Variants of a nanobody against aspartate 1-decarboxylase

The target was aspartate 1-decarboxylase.

Target sequence: MQCTMLKAKLHQARVTHAELEYEGSCAIDGDLMDMAGILEYEQIQIYNIDNGERFETYAIRGEAGSKIISVNGAAAHKAQPGDRVIICAYANYTSAELINFKPSLIYMAEGNEVKGTSNAIPVQVA

Starting nanobody: DVQLVESGGGLVQAGGSLRLSCAASGFTFSKTFMYWGRQAPGKGREWVSGIGVGGDFKAYASSVKGRFTISRDNAKNTLYLQMNNLKPEDTALYYCAKIDRGKGNRYYWGQGTQVTVSS

The two are predicted to dock like this:
């Protein structure tokens, strides 16, 4: 039996570019991809906090250290520079793999700096 | 087998400095994102800092930014943490870590080195 699980999340990253004329993808700073464990060409889901759009695309490795988050192609209609987004990668796991499963959660600050990481989301408190 | 061995901890007065080292073996260190974490008594593990494979990408928890500097020497398979202007709240067991991204993001940690900051 397999389950689809949240493998990695870049939480509240800022879109830096929206390039309608560039081939459809999302370019992400290669260091952020490495930190999160997101591979080039891996499918990602993007949730735009500022406008409510949700879409899927694939990750392309951007220049390491650049802090780039560029939404390209048709998806550029769904995000603008400055928008806050949640970028998620999902993967399928067998029951055996789930025993020690932990998501890679990366929390973003201004300028797409990393302010924290975690492998569990805190219990929601009322 | 992955091995991570921390050293350089000790007792230091507030405002002082320490340099931690982590000797790594059993994996390709130069292609691995590396982390420092810490665990204070009675608390869960806290992420402190991370560094990219080439050493240029560096990230810090807000509680240590500006005081701590992460670095690496890929030729020596060694990770470092320079800790300056230490505070009593920095008292913790400090450990280096790597994450295996293959099967469920498995974490590997060293045994840790104790840092104790007296007021």

All structures and binding outcomes below were predicted from models of the complex, and none was measured.

Step 1. F33R replaced a CDR1 phenylalanine that lay against D34 and M35 in a target helix. The variant was predicted to associate less readily than the starting design, which remained the current lead. The arginine could not be placed reliably. A flexible, charged side chain was probably a poor substitute for a flat nonpolar ring over the methionine, even with an aspartate nearby.

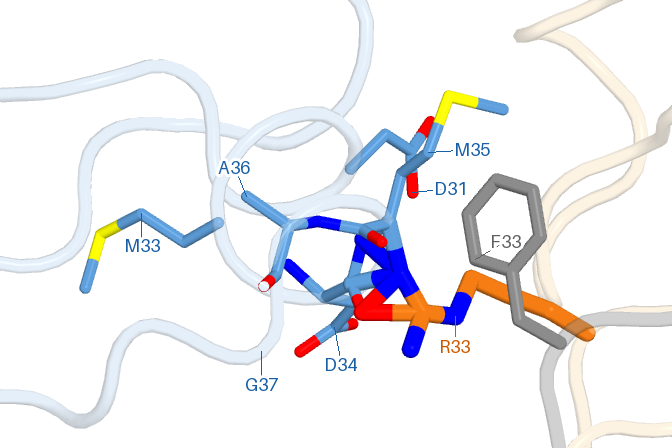
F33R beside target D31, D34 and M35, with the old side chain gray, the new one orange and target residues blue. Each close-up shows one of several predicted models, with close polar atoms joined by dashes; the text counts only contacts that most of the models share.

Step 2. Y35V shortened a CDR1 tyrosine that only grazed target M35. In the prediction, this variant probably bound worse than the current lead, and it was set aside. No dependable arrangement of the complex emerged. So light a contact hardly explained the loss, although a small, branched valine may have left neighboring binder side chains with less support.

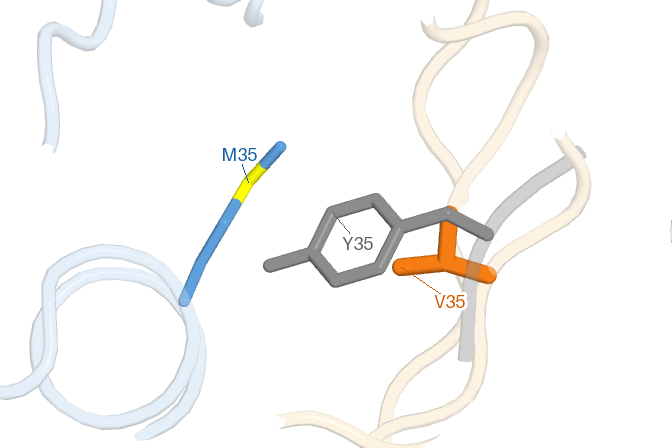
The binder's Y35V mutation next to target M35.

Step 3. Y35R exchanged the same tyrosine, at the edge of target M35, for arginine. With it in place, the target was predicted to be engaged worse than by the current lead, so the tyrosine stayed. The binding geometry was uncertain. Arginine offered length, but its charge may have been unwelcome near the methionine and the binder's aromatic rings.

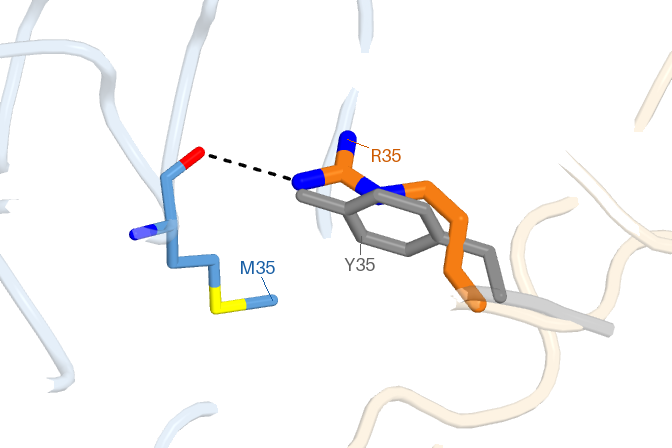
The binder's Y35R mutation next to target M35.

Step 4. Y107W enlarged a CDR3 aromatic residue that rested on K102 in a target loop. The variant was predicted to associate more readily than the current lead and took its place. The tryptophan lay against target N119 instead. Elsewhere, binder R106 gained contact with target N100, while binder K103 lost its packing and salt bridge with target E97. The broader ring probably fitted this loop surface well enough, together with the new R106 contact, to outweigh the lost charge pair.

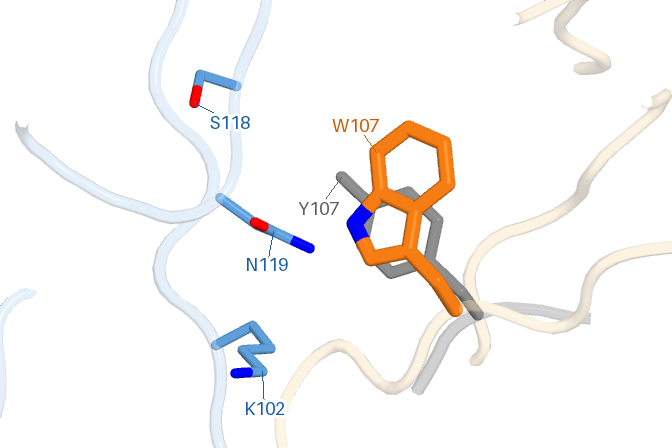
Y107W with target K102, S118 and N119.

Step 5. A59G removed the methyl group with which this CDR2 residue touched V114 in a target strand. The modeling indicated that the variant probably bound worse than the current lead, and alanine was retained. There was no trustworthy structure to inspect. Glycine presumably gave up a small hydrophobic contact and may also have loosened the binder's backbone.

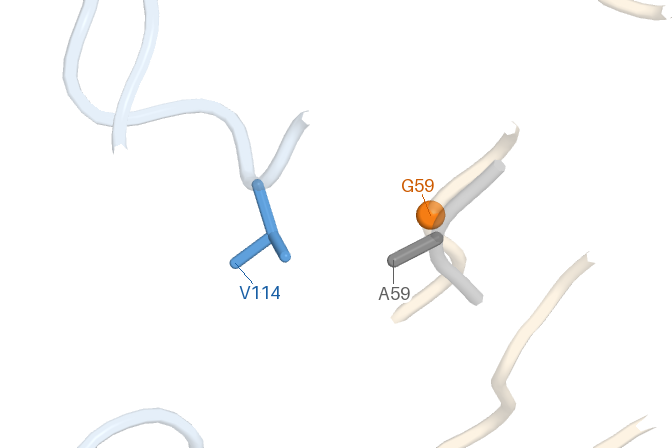
A59G facing target V114.

Step 6. R106G took away the CDR3 side chain that had come to lie against target N100. With glycine there, predicted engagement of the target was poorer than for the current lead, and the mutation was dropped. The new contacts could not be assigned with confidence. Losing the N100 contact, making CDR3 more flexible, or both could have accounted for the result.

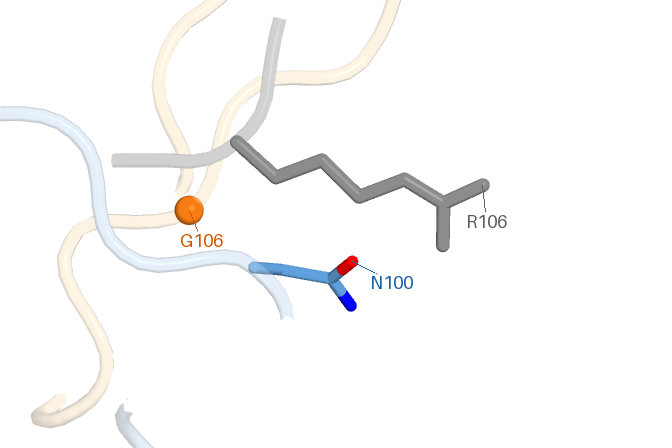
R106G near target N100.

Step 7. F57L put leucine in place of a CDR2 phenylalanine that covered D31, L32 and M35 on the target helix. The variant was predicted to associate far less readily than the current lead, which was kept. The modeling did not settle on a binding mode. Since leucine is also hydrophobic, the large loss suggested that this patch needed the breadth and flatness of the ring.

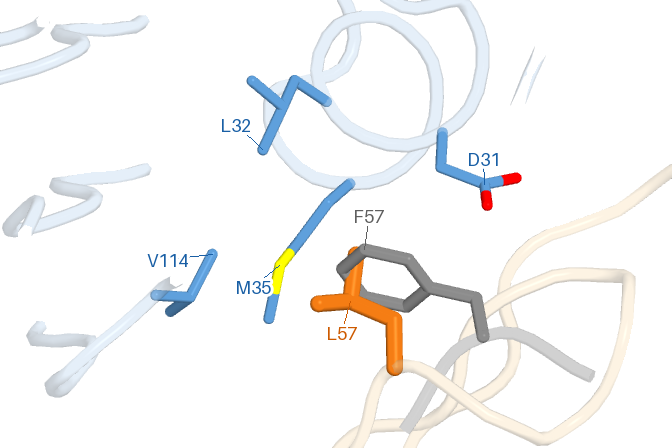
F57L with target D31, L32, M35 and V114.

Step 8. N105D changed a CDR3 asparagine that hydrogen-bonded to the backbone of target K7 and K102 and also leaned on K102. By prediction, the variant probably bound far worse than the current lead, and it was discarded. Its placement on the target was unresolved. Aspartate has nearly the same shape as asparagine but cannot donate hydrogen bonds, so it may have presented a negative charge to backbone carbonyls that needed a donor.

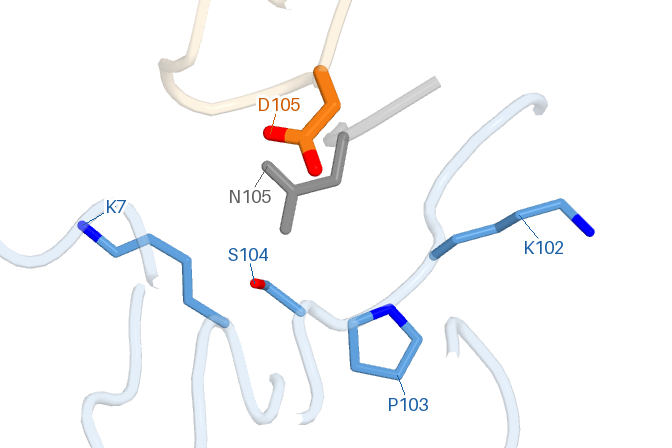
N105D with target K7, K102, P103 and S104.

Step 9. V53S introduced a small polar residue at a CDR2 position where valine made no lasting contact with the target. With serine in place, the target was predicted to be engaged better than by the current lead, and V53S/Y107W became the new lead. The serine made no lasting contact either, so the interface did not explain the gain. An indirect effect on the shape or solvation of CDR2 was possible.

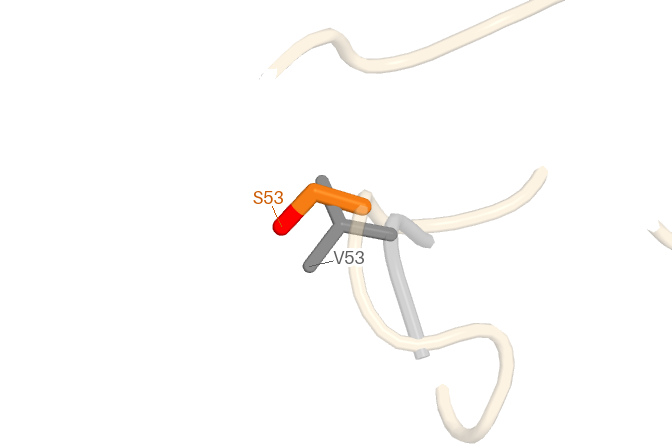
V53S, with no target residue close enough to be drawn.

Step 10. R106G was applied to the lead that now carried S53, again removing the arginine that touched target N100. This variant was predicted to associate far less readily than the current lead and was not carried forward. Glycine made no persistent contact, and the hydrogen bonds from binder R101 and G104 to the backbone of target M35 and K102, respectively, disappeared. Binder Y35 gained a bond to the target M35 backbone, and framework W47 met target M35 and V114. The arginine may thus have helped hold the rest of CDR3 in position.

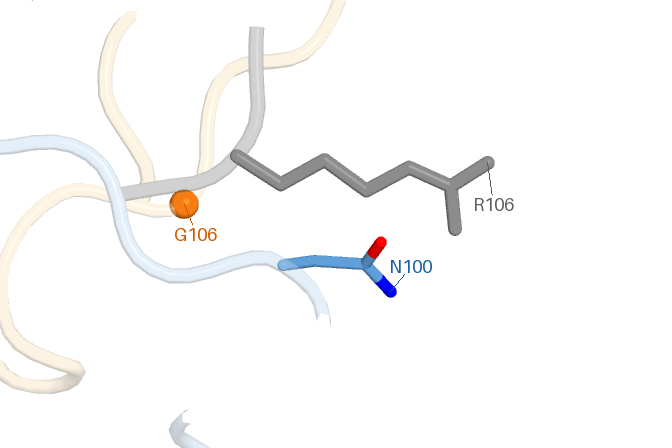
R106G beside target N100.

Step 11. F57R placed a positive charge where the CDR2 ring spanned target D31, L32 and M35. The computed result was that the variant probably bound far worse than the current lead, so phenylalanine stayed. No reliable complex was obtained. Although arginine could in principle pair with target D31, this result and that for leucine both pointed to a need for a nonpolar aromatic face against the helix.

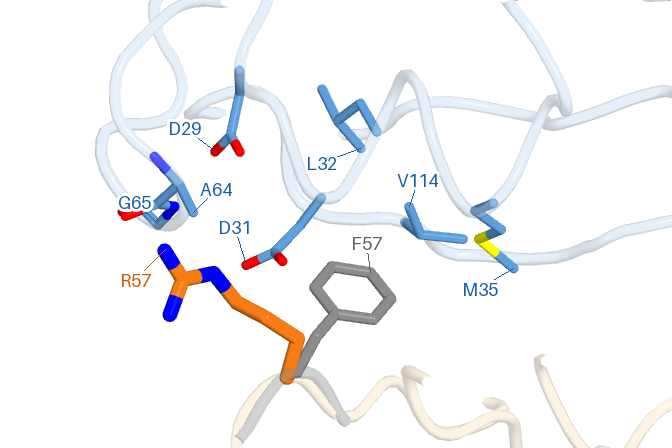
F57R laid onto the earlier design's pose, with target D29, D31, L32, M35 and V114.

Step 12. R101N shortened a CDR3 arginine that hydrogen-bonded to the backbone of target M35 and lay against target G37. With asparagine there, the target was engaged worse in the prediction, and the current lead stood. The new residue held no consistent contact, and the binder shifted. Binder Y35 and K103 gained bonds to the backbone of target M35 and N92, respectively, and W47 met target M35, but binder G104 and N105 lost their bonds to the target backbone. Asparagine may have been too short to replace the arginine's bond while still bringing a polar group that needed a partner.

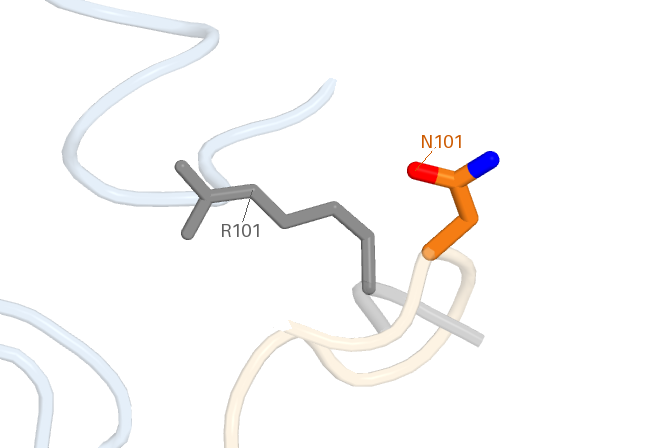
R101N with the old binder laid onto the new pose and no target residue close enough to be drawn.

Step 13. G104I added a branched side chain to a CDR3 glycine whose backbone hydrogen-bonded to that of target K102. The variant was predicted to associate about as readily as the current lead, which was retained. In a shifted pose, isoleucine nestled against target Y93 and E97, and binder K103 bonded to target N92 and Y93. Binder N105 lost its bonds to the target backbone, and R106 left target N100. The new interactions seemed roughly to repay those given up.

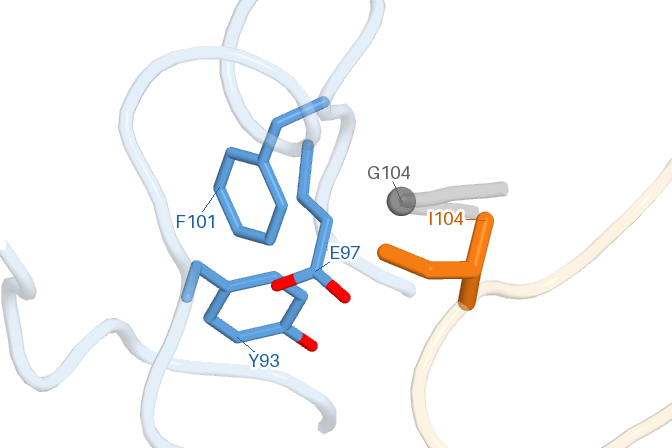
G104I with target Y93, E97 and F101.

Step 14. Y35M substituted methionine for the CDR1 tyrosine, which in this lead rested on target T117. According to the model, the variant probably bound about as well as the current lead, and it was not adopted. The new side chain had no stable target contact. Binder W47 picked up target M35 and V114, binder F57 traded target M35 for G65, and binder R101 and G104 lost their hydrogen bonds. Set beside valine and arginine, methionine suggested that a sizable, uncharged residue was enough here.

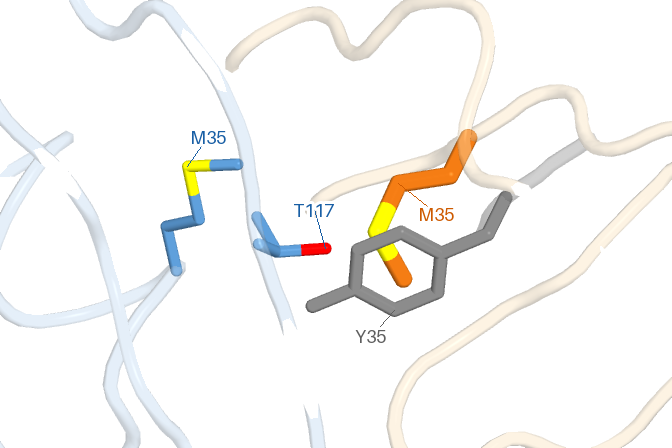
The binder's Y35M mutation with target M35 and T117.

Step 15. N105D was made in the V53S/Y107W background, where the asparagine still bonded to the backbone of target K7 and K102. With aspartate in place, predicted engagement was far worse than for the current lead, and asparagine was kept. The binder moved, leaving the aspartate only brushing target K102, S104 and N119. Binder K103 found target N92, Y93 and E97, but binder F33 lost target D34, G104 lost its backbone bond, and R106 lost target N100. The missing donor and added charge again offered the likeliest explanation.

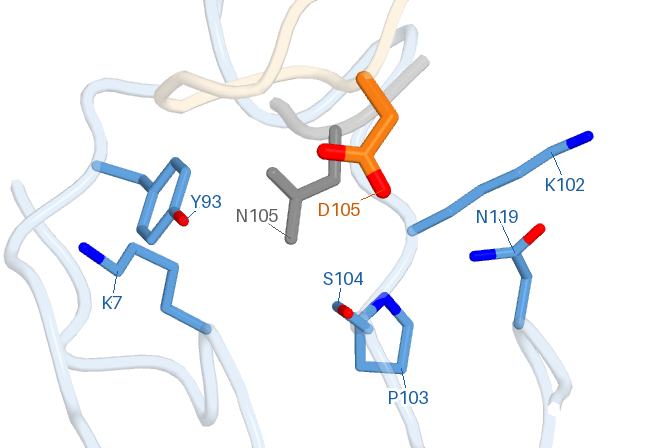
N105D with target K7, Y93, K102, S104 and N119.

Step 16. G104Y put an aromatic ring on the CDR3 glycine that paired, backbone to backbone, with target K102. The variant was predicted to associate less readily than the current lead and was left behind. Tyrosine lay against target E97, and binder F33, Y35 and W47 gained contacts on the target helix. As with isoleucine, binder N105 lost its hydrogen bonds and R106 its contact. Tyrosine did not settle against target Y93, however, and may therefore have compensated less for disturbing the loop.

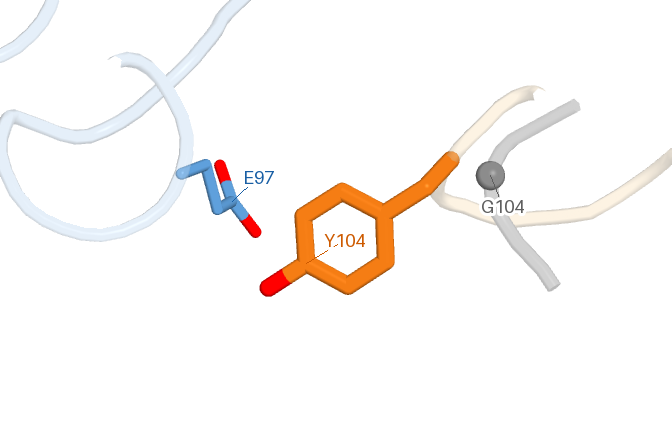
G104Y near target E97, with the old binder laid onto the new pose.

Step 17. F33Y added a hydroxyl to the CDR1 ring that sat on target D34 and M35. The prediction was that this variant probably bound far worse than the current lead, so the mutation was rejected. Its orientation on the target could not be established. The hydroxyl may have been crowded or buried without a partner, which would agree with the arginine result in marking this as a nonpolar site.

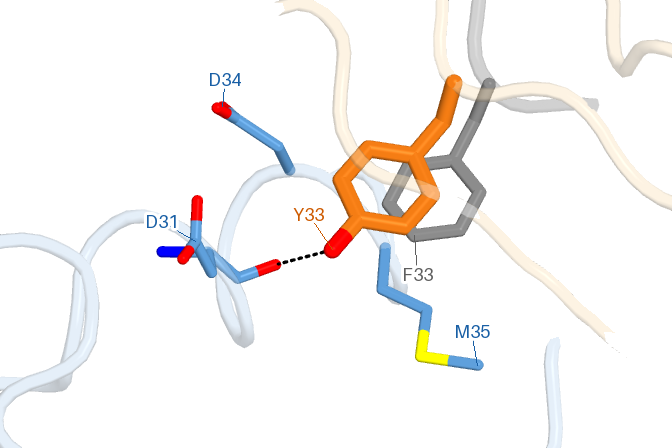
F33Y with target D31, D34 and M35.

Step 18. R101A cut back to a methyl group the CDR3 arginine that bonded to the target M35 backbone and touched target G37. With alanine in place, the target was predicted to be engaged far better than by the current lead, and the mutation was kept. The pose shifted, and alanine fitted against target G37 and L39. Binder Y35 bonded to the target M35 backbone, W47 exchanged target K115 for M35, and the binder G104 backbone switched from target K102 to Y93. Binder N105 also released target K102. A small nonpolar residue probably allowed a close approach to this loop that neither arginine nor asparagine favored.

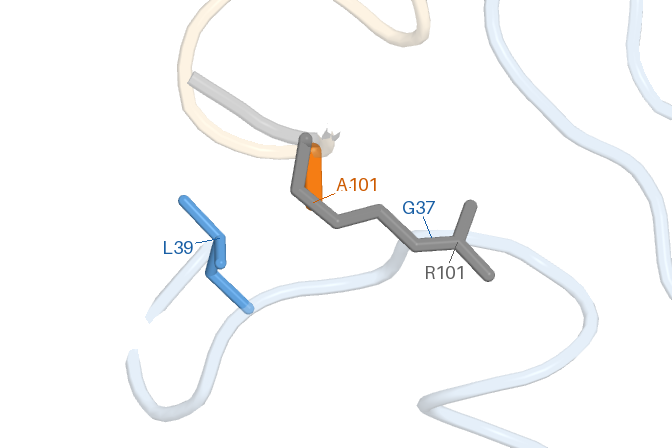
R101A with target G37 and L39, the old binder laid onto the new pose.

The best design overall was V53S/R101A/Y107W, which had a confidently modeled interface and was predicted to bind far better than the starting nanobody.

Final sequence: DVQLVESGGGLVQAGGSLRLSCAASGFTFSKTFMYWGRQAPGKGREWVSGIGSGGDFKAYASSVKGRFTISRDNAKNTLYLQMNNLKPEDTALYYCAKIDAGKGNRWYWGQGTQVTVSS

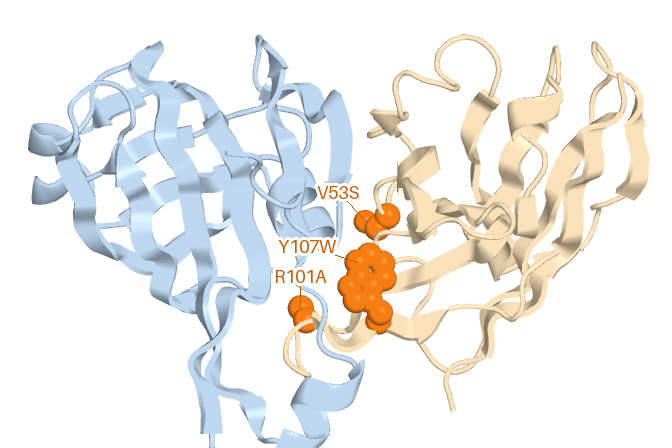
The whole final complex, with the target pale blue, the binder pale orange and the V53S/R101A/Y107W side chains as orange spheres.

The predictions favored an aromatic cluster around M35 of the target helix. In the final design, binder F33, Y35, W47 and F57 all touched that methionine, while W47 also covered target G116 and T117 and binder A59 met target V114. Phenylalanine was preferred at binder positions 33 and 57, where even tyrosine and leucine, respectively, carried large predicted costs. Binder position 35 accepted tyrosine or methionine but fared worse with valine, and arginine was disfavored at all three positions.

In CDR3, the predictions favored a small nonpolar residue at 101 against target G37 and L39, tryptophan at 107 against target N119, and a neutral amide at 105, which ended up hydrogen-bonded to target S104 and the backbone of target A36. Glycine or isoleucine served at binder position 104, and serine was preferred to valine at CDR2 position 53 for no visible reason. The other binder changes to avoid, on these predictions, were asparagine at 101, tyrosine at 104, a negative charge at 105, and glycine in place of A59 or R106.